Researcher: What is the target?

Modeller: A LuxR C-terminal-related transcriptional regulator from Streptomyces, possibly just one domain of it. Every structure and binding effect discussed here comes from computation, not measurement.

Researcher: The target sequence is MPARPGPAASHPTPAQVKIVGKLAQGLSTSKAAAELGLSEGTVANQMSHGNRRAGVRHRHALVHACYVTEQLPRPEPTASPPGGIDDTETKILWSLALDGTYAEIAQHCGLPHDAMKKRIRALRARWGAEHDPHLIALGWMFGVLDGSYGTGGDQVA

The starting binder, a nanobody numbered sequentially along its chain, is DVQLVESGGGVVQPGGSLRLSCVASGYTSVIYLIGWYRQAPGKEREKVAHIIGGKLGDYADSAKGRFTISRDESKNTVYLQMNSLRPEDTAAYYCRAVERGSRKTYWGQGTLVTVSS

Co-folded model of the target and the binder:
């Protein structure tokens, strides 16, 4: 039997997924730590390790990855986004979910960096998002994000 | 730009195995997600498996337990090990990459897998 290839992929641990779930609910790291009986330092270390295991750089991208892989149950999108969402905000939200830095997002959207940050702040305020991980969870709840990675309009070359 | 080249397709009997390869070249540091889709004749193209963020595997239900996706970072290559192949696995298999921070997508040319006795 040929040797197995090295690990094909890795997943955040169940303990890490519990923390991701608390962030997806909008809890701060201090409140997540309190609810889970952990120190804030442990939460920070676990999120850093979870990012590394999933190959992402940002906690909000880790939330998205956990929904895609169904390590977190995907919300059923039953409501429209409050105040709607425009094409630029949709691009920003998807860019965050796909682990983009603010610089990469600004470049992709063709916006000055400060204008992009202003759009993110406005979107968070409109949707009541406590932080970017919560914003991603709300994106799933409102049906703006899903597991498609933008294959809508998929065309065979 | 990123270029993707598939290889490893062929004809195999039911129960057999094949290993597909996708070699990425160009500006590969931008890749967030890379993996495999397939399209059977008369069917829509469907996900088979991805590596997200370079490490996190994501499998379609039809692939779980039979197919394994893996990556050799030193060769910029993604593999799909397909075991216990069935006639319904017959399709053109395409490598796909998605750019970090955007939904810009790159496709390979495809490699044909035929499972028949």
């Amino acid at each position: 039997m040929p040797a197995r290839p090295g690990p094909a992929a890795s997943h955040p641990t169940p303990a890490q997924v519990k923390i991701v779930g608390k962030l997806a609910q909008g809890l701060s790291t201090s409140k997540a730590a309190a609810e889970l009986g952990l120190s804030e330092g442990t939460v920070a270390n676990q999120m850093s390790h979870g990012n590394r295991r999933a190959g992402v750089r940002h906690r909000h991208a880790l939330v998205h990855a956990c929904y895609v892989t169904e390590q977190l149950p995907r919300p059923e999108p039953t409501a429209s986004p409050p105040g709607g969402i425009d094409d630029t905000e949709t691009k920003i939200l998807w860019s965050l979910a796909l682990d983009g830095t603010y610089a990469e997002i600004a470049q992709h959207c063709g916006l000055p960096h400060d204008a992009m940050k202003k759009r993110i702040r406005a979107l968070r305020a409109r949707w009541g998002a406590e932080h970017d991980p919560h914003l991603i969870a709300l994106g799933w709840m409102f049906g703006v994000l899903d597991g498609s990675y933008g294959t809508g309009g998929d065309q065979v070359a | 730009d990123v270029q993707l080249v598939e290889s490893g397709g062929g004809v195999v009997q039911p129960g057999g195995s094949l290993r597909l390869s996708c070699v990425a070249s160009g500006y590969t540091s931008v890749i967030y997600l890379i993996g495999w889709y397939r399209q059977a004749p008369g069917k829509e193209r469907e996900k088979v498996a991805h590596i997200i963020g370079g490490k996190l595997g994501d499998y379609a239900d039809s692939a779980k337990g039979r197919f394994t996706i893996s990556r050799d970072e030193s060769k910029n290559t993604v593999y799909l090990q397909m075991n216990s192949l069935r006639p319904e696995d017959t399709a053109a298999y395409y490598c796909r990459a998605v750019e970090r921070g955007s939904r810009k997508t790159y496709w390979g040319q495809g490699t044909l897998v035929t499972v028949s006795s």

Where does it sit?

Modeller: Its CDR2 lies against the target's His11, Ala54, Ala65 and Thr69. CDR1 and CDR3 meet the target's Leu98, Asp99 and Tyr149, with CDR3 also reaching Trp94 and Ser95.

Researcher: Each step swaps binder residues in the parent, the best design so far. Tyr32 in CDR1 rests on the target's Leu98, Asp99 and Tyr149. Is p.Tyr32Gly a poorer binder?

Modeller: No, it is predicted to be equivalent, and the parent stays. Glycine only grazes the target's Leu98, and the pose shifts. Binder Arg96 and Gly101 lose hydrogen bonds, while binder Arg100 gains a salt bridge to target Glu104. Gains and losses may cancel.

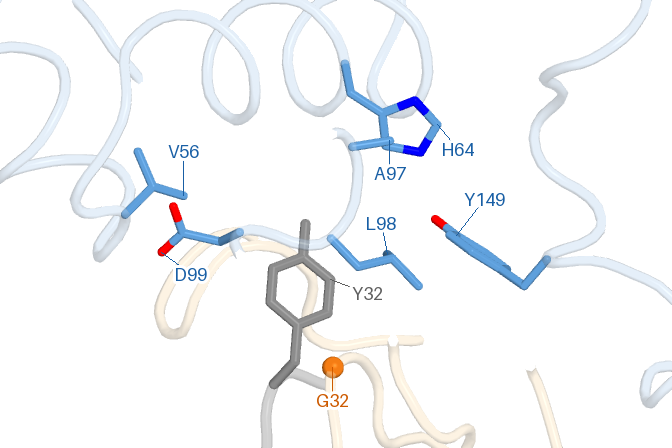
The p.Tyr32Gly swap, old side chain gray and new residue orange, with target residues including Leu98, Asp99 and Tyr149 in blue. Here and below, any dashes link polar atoms that lie close in one sampled model; the text goes by what most predictions agree on, which may be fewer bonds.

Researcher: In CDR2, Gly53 brushes the target's Ala54, Gly55 and Val56, and Leu56 contacts its His11, Ala54, Ala65 and Thr69. Should p.Gly53Trp/p.Leu56His bind worse?

Modeller: Yes, far worse by prediction, with no reliable pose. Tryptophan may crowd the loop, or histidine may be too polar for the patch; the swaps cannot be separated.

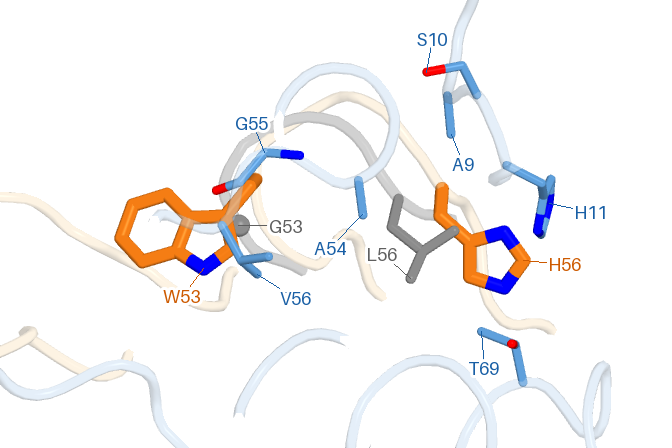
The p.Gly53Trp/p.Leu56His variant overlaid on the parent's pose, near target His11, Ala54, Val56 and Thr69.

Researcher: Gly57 in CDR2 lightly touches the target's Ala9, His11 and Thr69. How would p.Gly57Thr change engagement?

Modeller: It strengthens predicted engagement and becomes the parent. Threonine only skims the target's His11 and Thr69, so contacts don't explain the gain. Perhaps it stiffens the loop.

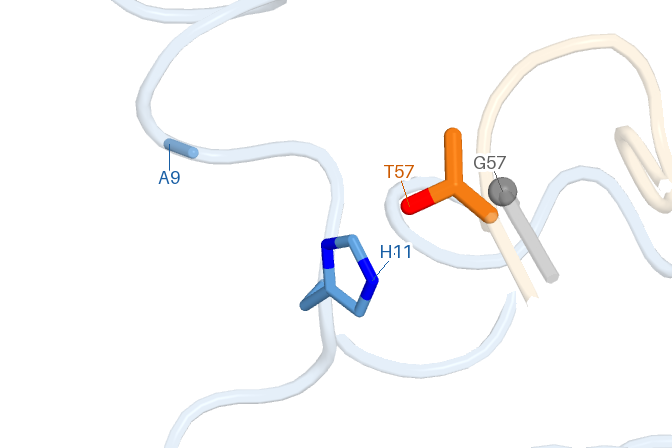
The p.Gly57Thr swap beside target Ala9 and His11.

Researcher: Neighbouring Asp58 leans on the target's Thr69. True or false: p.Asp58Pro binds less tightly than the parent.

Modeller: True, much less tightly in the model, which cannot place it with confidence. Proline restricts the backbone and lacks an amide hydrogen, so it may distort this strand.

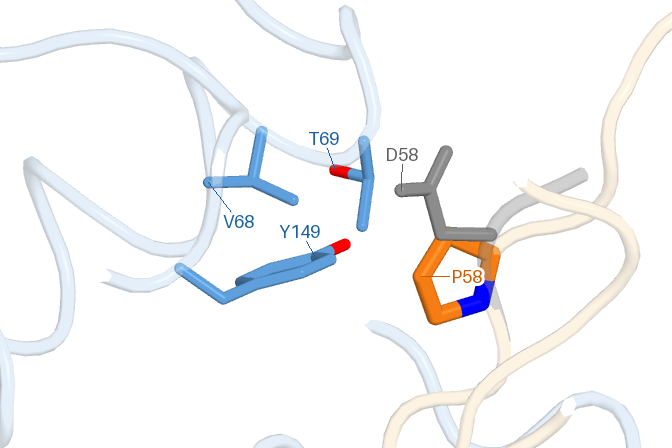
The p.Asp58Pro swap with target Val68, Thr69 and Tyr149.

Researcher: In CDR3, Arg100 contacts the target's Arg57 and Asp99, and Gly101's backbone hydrogen-bonds to its Ser95 and Leu98. Ser102 meets target His108, and Arg103 lies on target Trp94, Leu98 and Tyr149. Does p.Arg100His/p.Gly101His/p.Ser102Leu/p.Arg103Phe leave binding intact?

Modeller: No, predicted binding is badly impaired, and no dependable pose emerges. Removing positive charges while adding bulk may spoil the loop's fit, but this step singles out no swap.

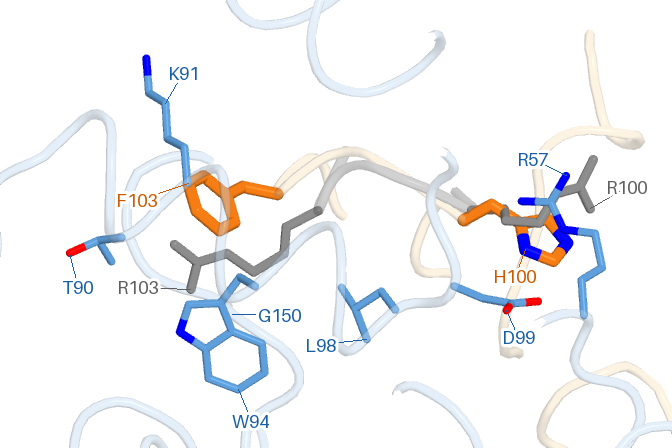
The p.Arg100His and p.Arg103Phe swaps with target Arg57, Trp94, Leu98 and Asp99.

Researcher: Leu56 and Asp58 both touch the target's Thr69, Leu56 also its His11, while Arg100 and Ser102 sit as just described. Is p.Leu56Phe/p.Asp58Glu/p.Arg100Tyr/p.Ser102His a poorer binder?

Modeller: Yes, it is computed to be far poorer, and its placement is uncertain. Larger side chains could crowd either loop, or the loss of arginine could matter.

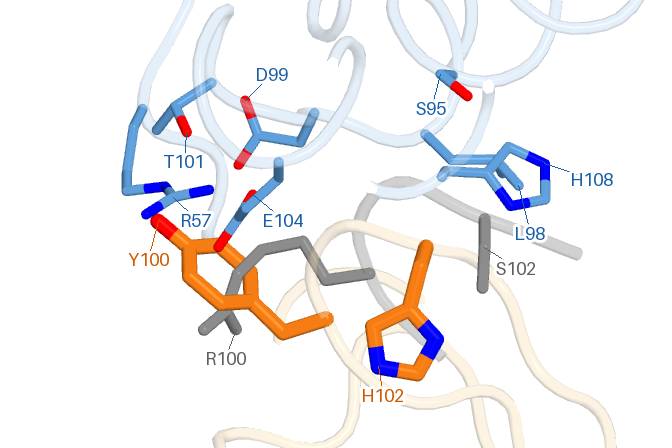
The p.Arg100Tyr and p.Ser102His swaps overlaid on the parent's pose, near target Arg57, Asp99 and His108.

Researcher: Tyr32 still covers the target's Leu98, Asp99 and Tyr149, and Gly53 grazes its Ala54 and Gly55. Should we expect p.Tyr32Lys/p.Gly53Ser to bind worse?

Modeller: Yes, much worse, without a trustworthy modelled pose. Lysine may bury a charge against hydrophobic surface, or position 53 may have no room for a side chain.

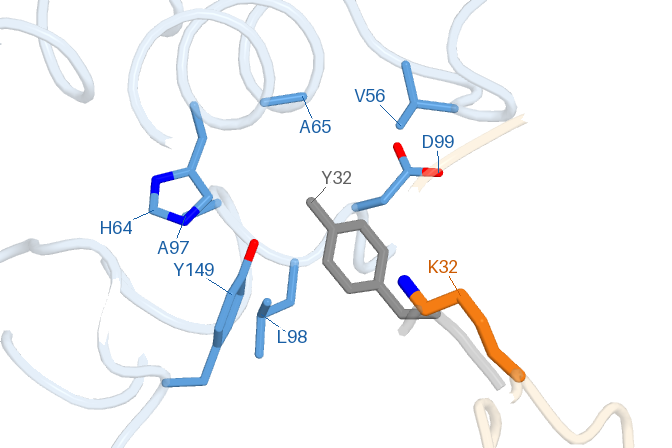
The p.Tyr32Lys swap overlaid on the parent's pose, among target Val56, His64, Leu98 and Tyr149.

Researcher: Leu56 sits against the target's His11 and Thr69. What would p.Leu56Val do to engagement?

Modeller: It weakens predicted engagement. Valine keeps both contacts and adds target Ala54, but binder Lys55 loses its hydrogen bond to the backbone of target Arg52. The shorter side chain, branched near the backbone, may seat the loop less well.

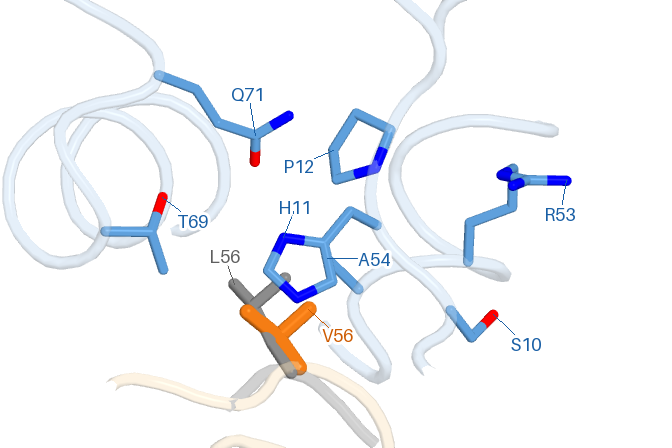
The p.Leu56Val swap with target His11, Ala54 and Thr69.

Researcher: Lys55 in CDR2 hydrogen-bonds to the target's Ser10 and Arg52. Tyr32, Gly101 and Arg103 all meet its Leu98, among their other partners. True or false: p.Tyr32Phe/p.Lys55Ser/p.Gly101Asn/p.Arg103Lys binds less tightly.

Modeller: False; it is predicted to bind more tightly and becomes the parent. Phe32 nestles against the target's Val56, His64 and Leu98, a plausible home for a ring without a hydroxyl. Ser55 bonds to the backbone of target Arg53, and Lys103 keeps arginine's contacts. Asn101 retains glycine's backbone bonds and adds hydrogen bonds to target Ser95 and the Glu104 backbone. These could help, though no swap earns the credit alone.

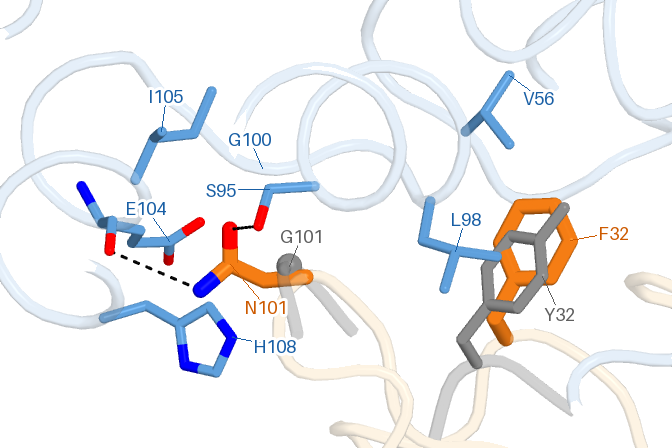
The p.Tyr32Phe and p.Gly101Asn swaps with target Val56, Ser95, Leu98 and Glu104.

Researcher: Asp58 now touches the target's Thr69, forms a salt bridge with its Arg74 and lies near its Glu70. Does p.Asp58Ser leave binding intact?

Modeller: Yes, essentially untouched in the prediction, so the parent stays. Serine keeps the contact with target Thr69. Losing an attraction and a repulsion together may even out.

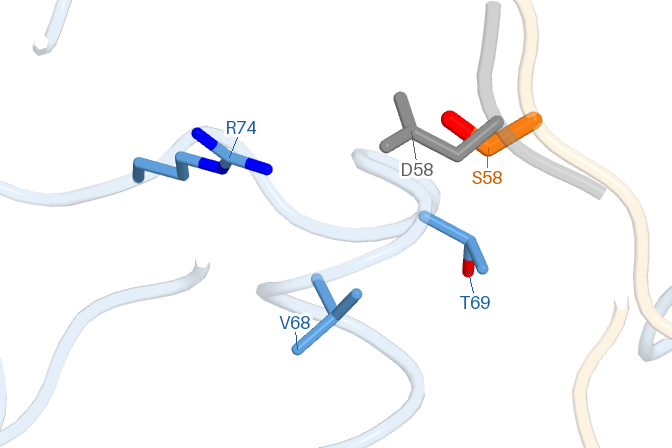
The p.Asp58Ser swap with target Val68, Thr69 and Arg74.

Researcher: In CDR2, Gly54 shares a backbone hydrogen bond with the target's Arg53, and Tyr59 has no lasting target contact. Is p.Gly54Asp/p.Tyr59Val a poorer binder?

Modeller: No, it is modelled as a better one and becomes the parent. Asp54 keeps that bond, and Val59 makes no lasting contact either. Elsewhere, binder Arg100 gains a salt bridge to target Asp99 and a hydrogen bond to the backbone of target Gly55. The benefit may be indirect, and could come from either swap.

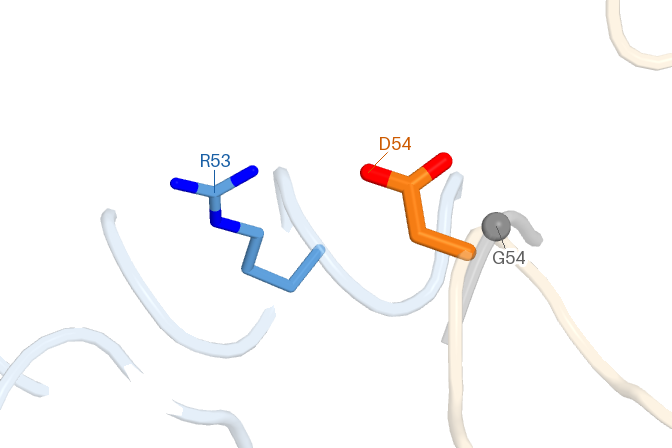
The p.Gly54Asp swap beside target Arg53.

Researcher: Gly53 skims the target's Arg53, Ala54 and Gly55, while Leu56 fits against its Pro12, Ala54, Ala65 and Thr69. Should p.Gly53Leu/p.Leu56Met bind worse?

Modeller: Yes, the prediction is far worse. Leu53 presses on the target's Ala54 and Val56, and Met56 adds its His11 and Cys66. However, binder Phe32 loses target Val56 and binder Ile52 loses target Ala65. The new side chains seem to displace useful packing.

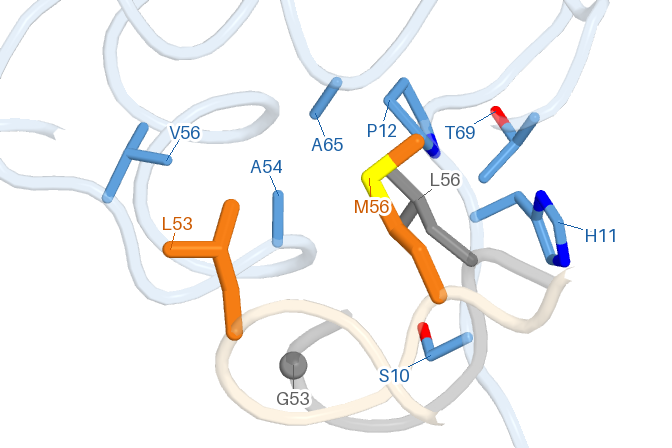
The p.Gly53Leu/p.Leu56Met swaps with target His11, Ala54, Val56 and Ala65.

Researcher: Phe32 lies against the target's Val56, His64 and Leu98, and Thr105 in CDR3 just reaches its Tyr149 and Val156. How would p.Phe32Ile/p.Thr105Ile change engagement?

Modeller: It greatly weakens computed engagement, leaving no credible pose. Branched isoleucine may fit badly at 32, but glycine was tolerated there in the starting design, so a lost ring is an incomplete explanation. Ile105 could also be responsible.

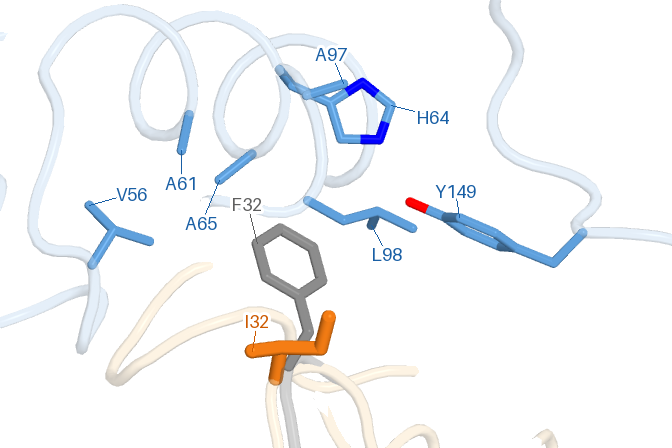
The p.Phe32Ile swap overlaid on the parent's pose, among target Val56, His64 and Leu98.

Researcher: Leu56 and Asp58 still meet the target's Thr69, Arg100 pairs with its Asp99, and Tyr106 in CDR3 grazes its Val156. True or false: p.Leu56Asn/p.Asp58Phe/p.Arg100Gly/p.Tyr106Phe binds less tightly.

Modeller: True, far less tightly by prediction, and the pose is unresolved. A polar residue replaces leucine and the salt-bridging arginine is gone; either might hurt, as might the bulk at 58.

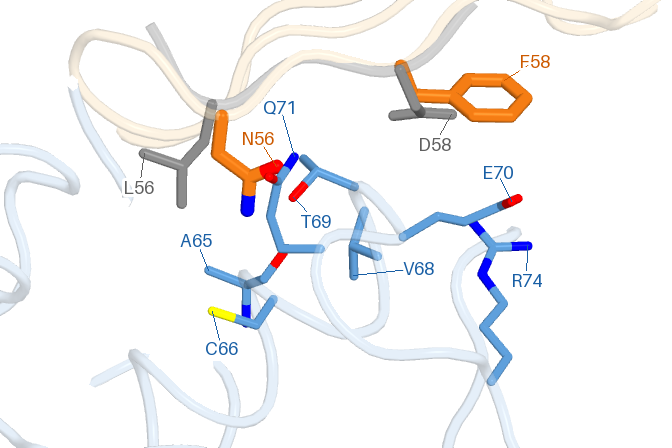
The p.Leu56Asn and p.Asp58Phe swaps overlaid on the parent's pose, near target Ala65, Thr69 and Arg74.

Researcher: Arg100 holds the target's Asp99 and Gly55 backbone, but also sits near its positively charged Arg57. Does p.Arg100His leave binding intact?

Modeller: No, predicted binding is severely impaired, with no convincing pose. Histidine is shorter and mostly neutral, so it probably cannot replace those interactions, whatever repulsion it relieves.

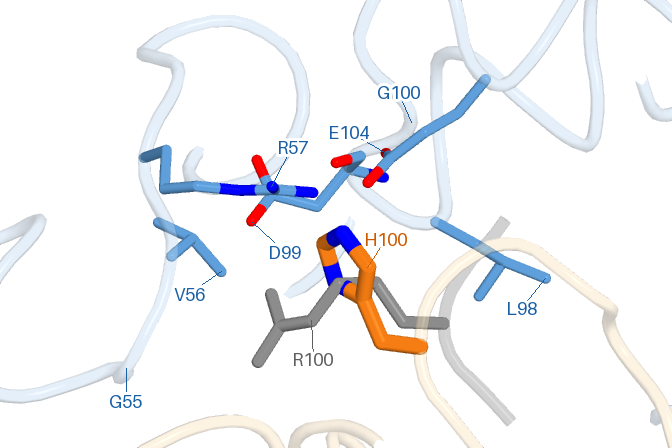
The p.Arg100His swap overlaid on the parent's pose, near target Gly55, Arg57 and Asp99.

Researcher: Which design comes out best?

Modeller: The one carrying p.Tyr32Phe/p.Gly54Asp/p.Lys55Ser/p.Gly57Thr/p.Tyr59Val/p.Gly101Asn/p.Arg103Lys. It is predicted to bind far better than the start, with a confidently modelled interface.

Its sequence is DVQLVESGGGVVQPGGSLRLSCVASGYTSVIFLIGWYRQAPGKEREKVAHIIGDSLTDVADSAKGRFTISRDESKNTVYLQMNSLRPEDTAAYYCRAVERNSKKTYWGQGTLVTVSS

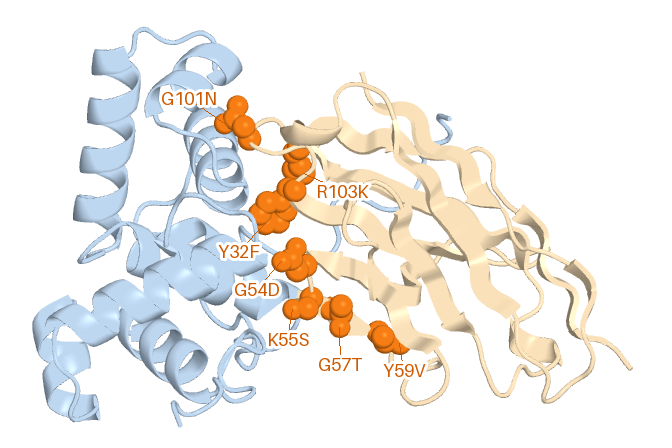
The whole final complex, target pale blue and binder pale orange, with side chains that differ from the start as orange spheres.

Researcher: What does this target want from a binder?

Modeller: The predictions favor hydrophobic packing flanked by polar anchors. Binder Leu56 suits the target's Pro12, Ala54, Ala65 and Thr69, and Phe32 its Val56, His64 and Leu98. Binder Leu33, Arg96, Val98 and Lys103 gather around target Tyr149. Position 100 favors a long, positive arginine facing target Asp99, and asparagine at 101 offers hydrogen bonds to target Ser95 and Glu104. Threonine beats glycine at 57, while 58 accepts aspartate or serine.

The predictions argue against proline at 58, histidine at 100 and valine at 56. Every variant that enlarges binder Gly53 also fares badly, though always alongside another swap, so keeping glycine there is the cautious choice.